# Antibody Fv mutants against a CRISPR ring nuclease SSO2081-like protein

The target was the CRISPR system ring nuclease SSO2081-like domain-containing protein from Sulfuracidifex.

Target sequence: MKLVASLGTSPGGILETFEYLRGRGIEVNDIVIVKTKDSAVSKAYDYLLSMFSCCVKLRYNDVMMGAIDLPFSDITTSDDLNELMKIVSPAINQGDYVDITGGRKAISMVMGLIAMKRKAHVVTTIVSQSKYNEVQEKLRKGHQPVTQNCSPSDKEFFCSLLSSDAVTIEINL

Starting Fv, numbered sequentially along each chain: VH: EVQLVESGGGVVQPGRSLRLSCAASGFTFSNYVMHWVRQAPGRGLEWVAVIYLTGKYKHYVDSVKGRFTISRDNSKNTLYLQMNSLRAEDTAVYFCASDSSIYRPGLAYWGQGTLVTVSS VL: DIQMTQSPSSLSASVGDRVTITCRASQSVYFSLNWYQQKPGKAPNLLIFAAFRLHSGVPSRFSGSGSGTEFTLTISSLQPEDFAAYYCLQDSSYPETFGQGTRLEIK

Modelled complex:
Amino acid sequence: MKLVASLGTSPGGILETFEYLRGRGIEVNDIVIVKTKDSAVSKAYDYLLSMFSCCVKLRYNDVMMGAIDLPFSDITTSDDLNELMKIVSPAINQGDYVDITGGRKAISMVMGLIAMKRKAHVVTTIVSQSKYNEVQEKLRKGHQPVTQNCSPSDKEFFCSLLSSDAVTIEINL
Amino acid sequence: EVQLVESGGGVVQPGRSLRLSCAASGFTFSNYVMHWVRQAPGRGLEWVAVIYLTGKYKHYVDSVKGRFTISRDNSKNTLYLQMNSLRAEDTAVYFCASDSSIYRPGLAYWGQGTLVTVSS
Amino acid sequence: DIQMTQSPSSLSASVGDRVTITCRASQSVYFSLNWYQQKPGKAPNLLIFAAFRLHSGVPSRFSGSGSGTEFTLTISSLQPEDFAAYYCLQDSSYPETFGQGTRLEIK
């Protein structure tokens, strides 16, 4: 199964959603990130990959993360909506999970509607304001994102960005 | 099996036009971002253009902007490059390329290329 | 436009050697960096995408690392079939740009 998530300027919530689903016995093997190419979003994605590589992948070796880059930064025209629908719909199959926590409101809303139409699950993850602020401050300080081989200090830094008190809510309609 | 097959290359004089085609099979063409990449003889690779799924979103390298038009026909599984006002520096092998999936970027699938020679 | 600079431009090595090729961007491309191998007269083959992720079917002797402005492709133990040209490509922003290439030759 896939977890398809919209990403904004904060990497928080997505990996917490993944761990919530795995903790419930839902075998998510692919995390698909829907994002724009904006510099702030790209930086958040680098941190998300580093958190995945340094923490989450060490605990779950049967999961991969990929990204969909949108050709626009927000939905402002019917062409934008049409393109989003074409790009994202093939990635969301029946039984998949769609995380609408982050990203632009219009993009996450449309992803939720696609999920409803295709009989996928819709979830959102709540992270405390203090943890969100901590993550955003760490993003601004500019710790270098890491690739496959995390040092002990890299692990300490990127693992600290995960929220232990995050709450995942499934939206049942 | 994924296949990309370019056609339409040839020898033309400067200022003339050519239209390249890329026939796709073995995957759902309409779900993939498509690219053109070229390589002048004995030279490196140069990215030329990209087109998104509906055909509405396109980008070009500056040297071809205004002269080349990338397009696609999803009903025919075909990518096109209309090349107008050709110059000698457009002489290259032209490859079409595609990502391996919509959520794994990178040009994973390539055609074998078609040669365009612009000379007087 | 983002300029990509590869080093070295050419390299001679023996089978079994560890080989490193570097690619430097004129501005941050984050992790949006791909590596390709090209043999004479053939289309390029994707080796690495997203700076460090191995493409399906690529031997594990290939690895990628880096983020931002400096990236490295490593071949841990060179094999006869690895003698080729190698290119990086940034896909962070349009126009996408290749490095000028590195030719890896047998010593």

All structures and binding outcomes described here were computed rather than measured.

## Heavy-chain T54G and light-chain S92I

The prediction for T54G with S92I was weaker binding than the starting design, which served as the reference. Heavy-chain T54, in CDR-H2, had lain against target E83 and K86, hydrogen-bonding to E83 through both backbone and side chain. Glycine kept only the backbone bond, while light-chain I92 merely grazed target K37 and S42. Losing the threonine contacts was a plausible cause, although the mutations were not separated.

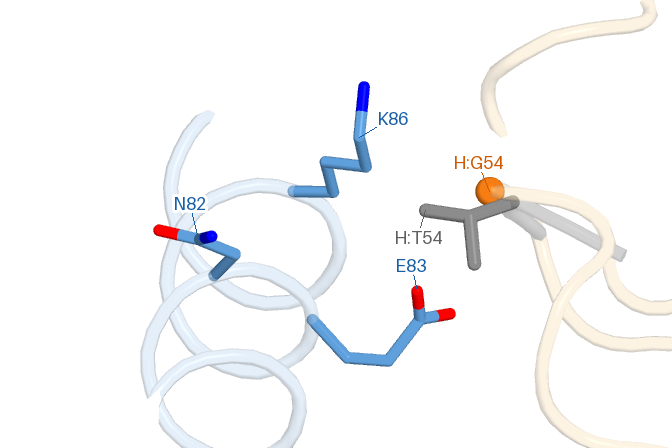
Heavy-chain T54G near target N82, E83 and K86, with the old side chain in gray, the new in orange and target residues in blue. In every panel, a dashed line is a polar contact in that particular model; the text follows the consensus of the predictions, so the two can differ.

## Light-chain Y94D

The sequence containing Y94D was predicted to bind about as tightly as the reference. This CDR-L3 tyrosine had only brushed target K37, whereas aspartate formed a salt bridge with it. The cost of stripping water from both charges may have offset the gain, and the mutation was not kept.

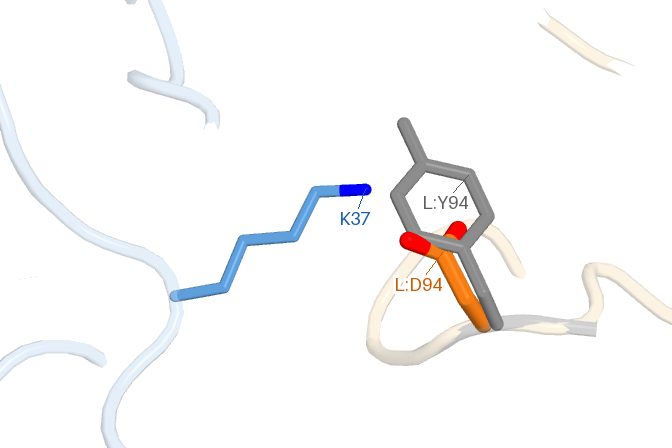
Light-chain Y94D beside target K37.

## Heavy-chain L53R

With L53R in place, the modelled binder fell far short of the reference. The CDR-H2 leucine had rested on target K86 and I87, with a backbone hydrogen bond to E83. The mutant could not be placed reliably, but a long cation probably suited neither the hydrophobic I87 nor the like-charged K86.

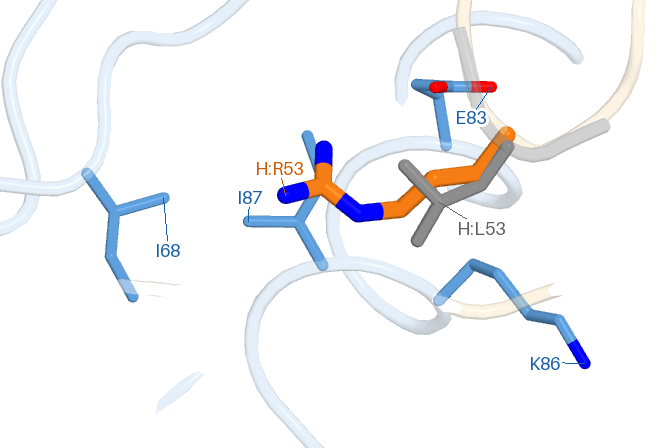
Heavy-chain L53R with target I68, E83, K86 and I87.

## Heavy-chain Y52L and Y57F

The model suggested that Y52L with Y57F left affinity far lower than before. Heavy-chain Y52 had contacted target P71, while Y57 had covered P71, F72, D79 and E83 and hydrogen-bonded to D80. No dependable binding geometry emerged, so this mutant alone could not show whether the lost ring or the lost hydroxyl mattered more.

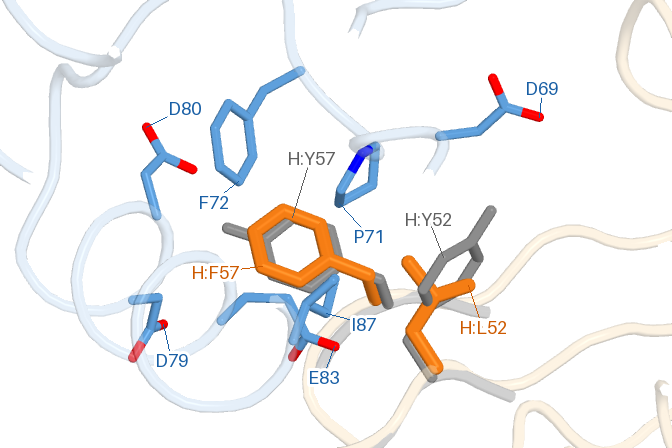
Heavy-chain Y52L and Y57F among target D69, P71, F72, D79, D80, E83 and I87.

## Heavy-chain T54H and R104K

The T54H/R104K mutant was expected to bind less avidly than the reference. Histidine preserved both hydrogen bonds to target E83 and lay against N82 and K86, but no longer packed on E83. In CDR-H3, R104 had skimmed target D30, M64 and A67, whereas lysine reached only A67. These modest changes did not clearly explain the decline.

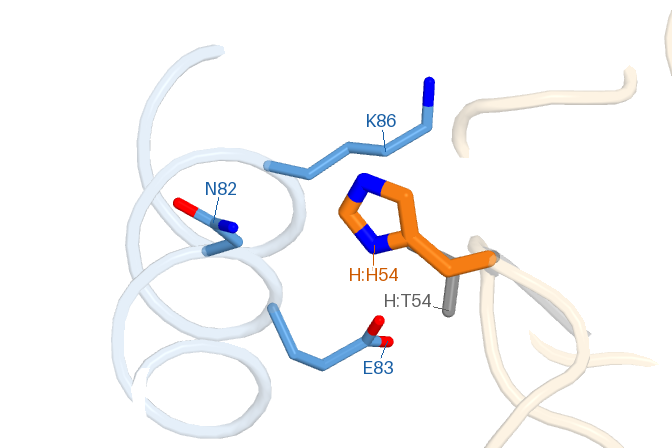
Heavy-chain T54H near target N82, E83 and K86.

## Heavy-chain Y57F

Against the target, Y57F alone was predicted to perform better than the reference, and this mutant became the new reference. Phenylalanine gave up the hydrogen bonds to target D80 but packed against it, while still covering P71, F72, D79 and E83. Heavy-chain Y52 also gained contact with E83. The ring therefore seemed more useful than its hydroxyl, which pointed to Y52L as the likely liability in the earlier pair.

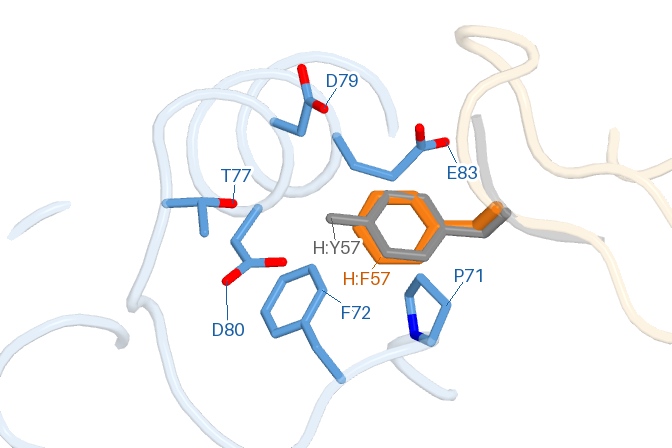
Heavy-chain Y57F among target P71, F72, T77, D79, D80 and E83.

## Heavy-chain L53W and I102W

For L53W with I102W, the prediction was much weaker binding. In the reference, heavy-chain L53 sat on target K86 and I87, and I102 of CDR-H3 on P90 and A91. No reliable complex was obtained. Either indole may have been too bulky to lie against this helix.

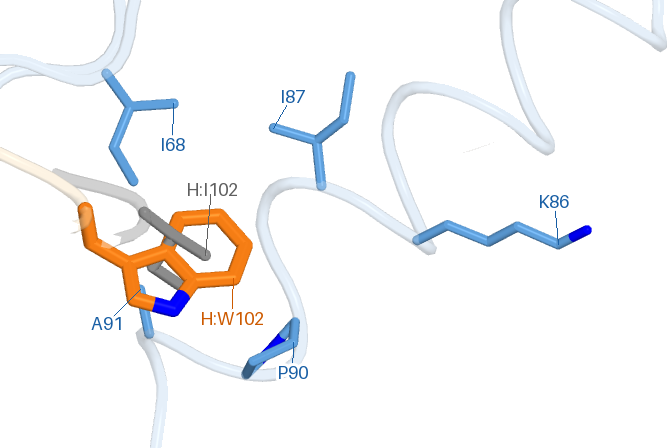
Heavy-chain I102W near target I68, K86, I87, P90 and A91.

## Light-chain D91S

The sequence containing D91S bound with essentially unchanged tightness in the model. Both residues hydrogen-bonded to target K37 through the CDR-L3 backbone, which probably made the carboxylate dispensable. The reference retained aspartate.

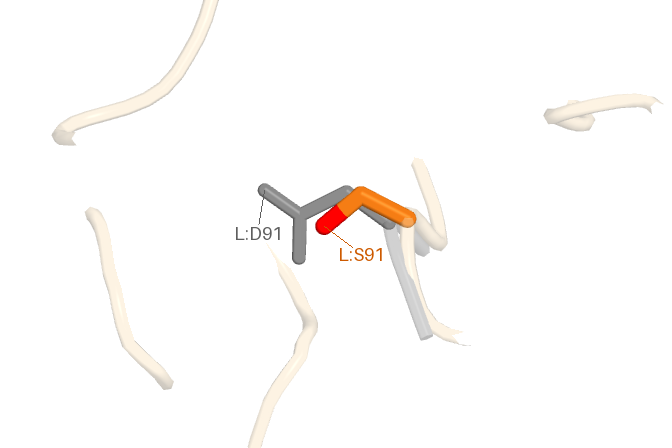
Light-chain D91S, with no target residue close enough to be drawn.

## Heavy-chain Y52K and I102W

With Y52K and I102W in place, the binder was predicted to underperform the reference by a wide margin. Heavy-chain Y52 had spanned target P71, E83 and I87, and I102 had met P90 and A91. The mutant's placement was uncertain. Lysine may have replaced the aromatic surface poorly, but I102W was common to this and an earlier steep decline and could also have been responsible.

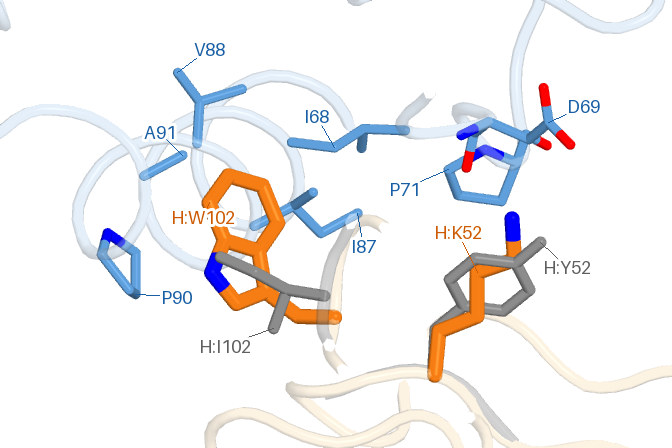
Heavy-chain Y52K and I102W, laid onto the earlier design's pose, with target I68, D69, P71, I87, V88, P90 and A91.

## Heavy-chain T54Y

The model suggested that T54Y sharply lowered affinity, and it gave no trustworthy pose. Threonine had combined hydrogen bonding to target E83 with close packing on E83 and K86. Together with the glycine and histidine mutants, this suggested a preference for a small polar side chain there.

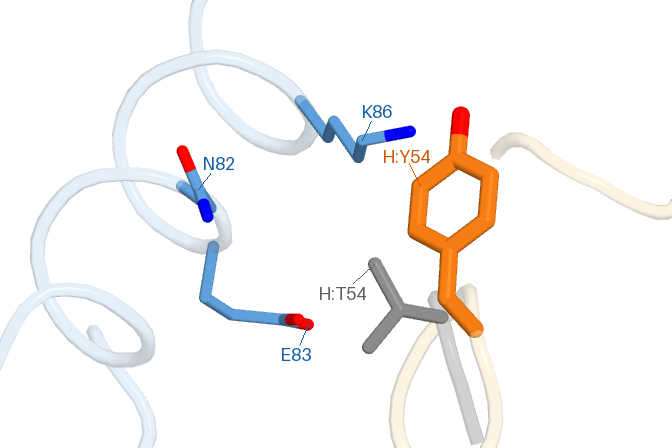
Heavy-chain T54Y near target N82, E83 and K86.

## Heavy-chain I102P

The I102P mutant was predicted to bind less avidly than the reference. Isoleucine had packed against target P90 and A91, whereas proline made only glancing contact with I68, I87 and P90. A new contact between heavy-chain T54 and target N82 evidently did not compensate. Proline probably lacked the reach and may have constrained CDR-H3.

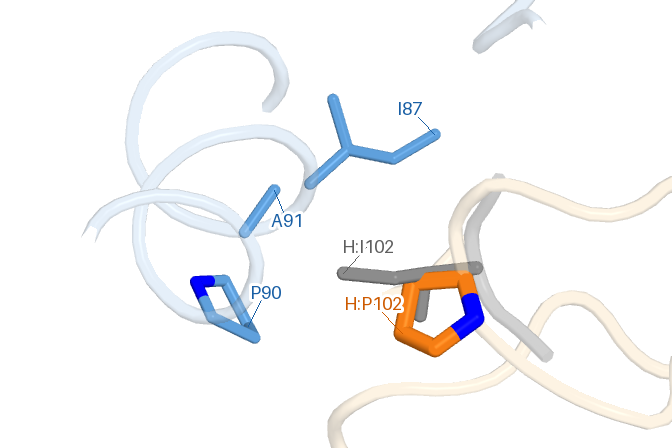
Heavy-chain I102P beside target I87, P90 and A91.

## Heavy-chain L53P and light-chain R53M

The mutant with heavy-chain L53P and light-chain R53M outperformed the reference in the prediction and replaced it. Proline, which has no amide hydrogen, lost the backbone bond to target E83 but stayed on K86 and I87. In CDR-L2, methionine gave up arginine's hydrogen bond to the target M65 backbone and lightly touched L49 and M65.

Elsewhere, heavy-chain S30 and N31 gained hydrogen bonds to target K86, and R104 formed a salt bridge with target D30. A small repositioning may have produced the gain, which could not be assigned to either mutation.

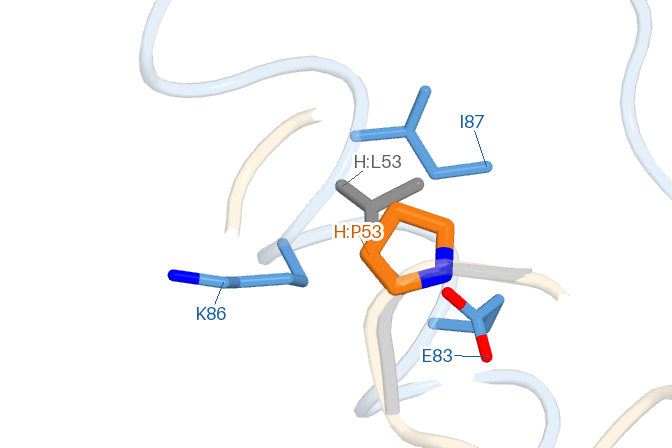
Heavy-chain L53P with target E83, K86 and I87.

## Heavy-chain Y52R and Y103L with light-chain Y30W and S92T

The prediction for Y52R, Y103L, Y30W and S92T together was far weaker binding, with no well-defined complex. Heavy-chain Y103 had covered target K2, V32 and I68 and paired backbone to backbone with A67, while Y52 had bridged P71, E83 and I87. Light-chain Y30 had lain on target S39, S42 and D46, and S92 had been peripheral. Removing two heavy-chain rings was a plausible but unisolated cause.

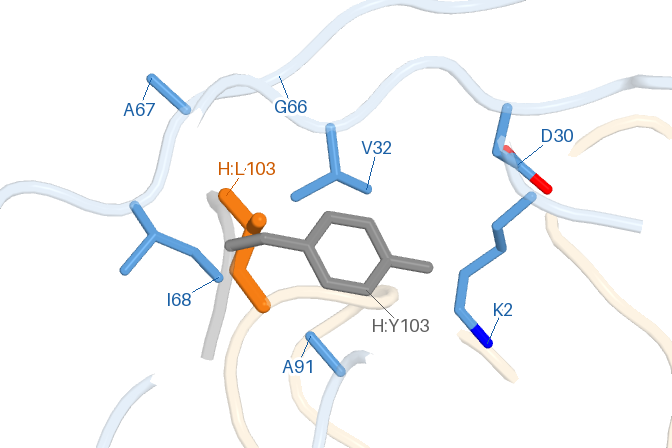
Heavy-chain Y103L among target K2, D30, V32, G66, A67, I68 and A91.

## Heavy-chain D99K and R104I with light-chain F31M and S32A

The sequence containing D99K, R104I, F31M and S32A was predicted to bind more tightly and became the reference. In CDR-L1, M31 kept phenylalanine's contacts with target D46, L49, P145 and T147 and added a backbone hydrogen bond to D46. Heavy-chain I104 stayed on target M64 but lost the salt bridge to D30, which heavy-chain Y103 now contacted and hydrogen-bonded instead. Heavy-chain position 99 and light-chain position 32 made no persistent target contact before or after. Individual contributions remained unresolved.

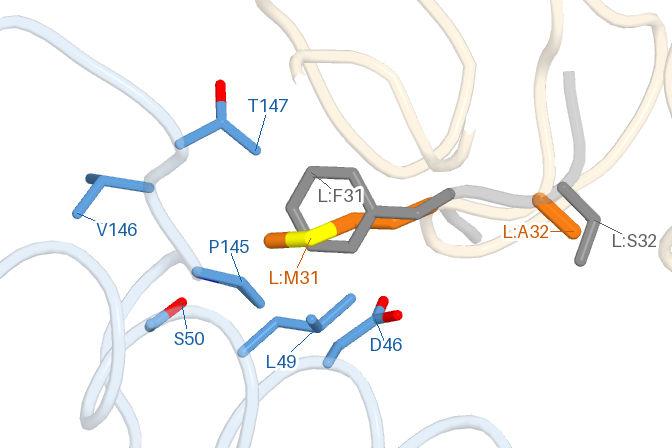
Light-chain F31M and S32A near target D46, L49, S50, P145, V146 and T147.

## Final design and target preferences

The best design carried heavy-chain L53P, Y57F, D99K and R104I with light-chain F31M, S32A and R53M. It was predicted to bind far better than the starting Fv, with a confidently modelled interface.

Final sequence: VH: EVQLVESGGGVVQPGRSLRLSCAASGFTFSNYVMHWVRQAPGRGLEWVAVIYPTGKFKHYVDSVKGRFTISRDNSKNTLYLQMNSLRAEDTAVYFCASKSSIYIPGLAYWGQGTLVTVSS VL: DIQMTQSPSSLSASVGDRVTITCRASQSVYMALNWYQQKPGKAPNLLIFAAFMLHSGVPSRFSGSGSGTEFTLTISSLQPEDFAAYYCLQDSSYPETFGQGTRLEIK

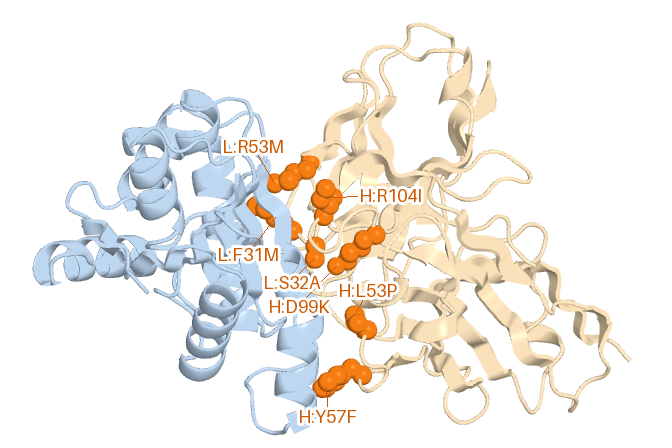
The final complex, with the target in pale blue, the binder in pale orange and side chains differing from the start as orange spheres.

On the heavy chain, the predictions favored aromatic rings around target P71 and E83, with tyrosine at 52 and phenylalanine at 57. Against the target helix from E83 to A91, they favored a compact nonpolar residue at 53, threonine at 54 and isoleucine at 102. Y103 supplied backbone pairing with target A67 and a hydrogen bond to D30.

On the light chain, the favored design placed Y30, M31 and F52 along the target helix around D46 and L49, with the latter two reaching the loop at T147. M53 lay against target F52 and M65. Acidic side chains near target K37 offered no predicted advantage.

The predictions argued against heavy-chain arginine at 53, tyrosine at 54 and proline at 102. On the less direct evidence of combined mutations, they also disfavored tryptophan at heavy-chain 53 or 102 and removal of the ring at heavy-chain 52.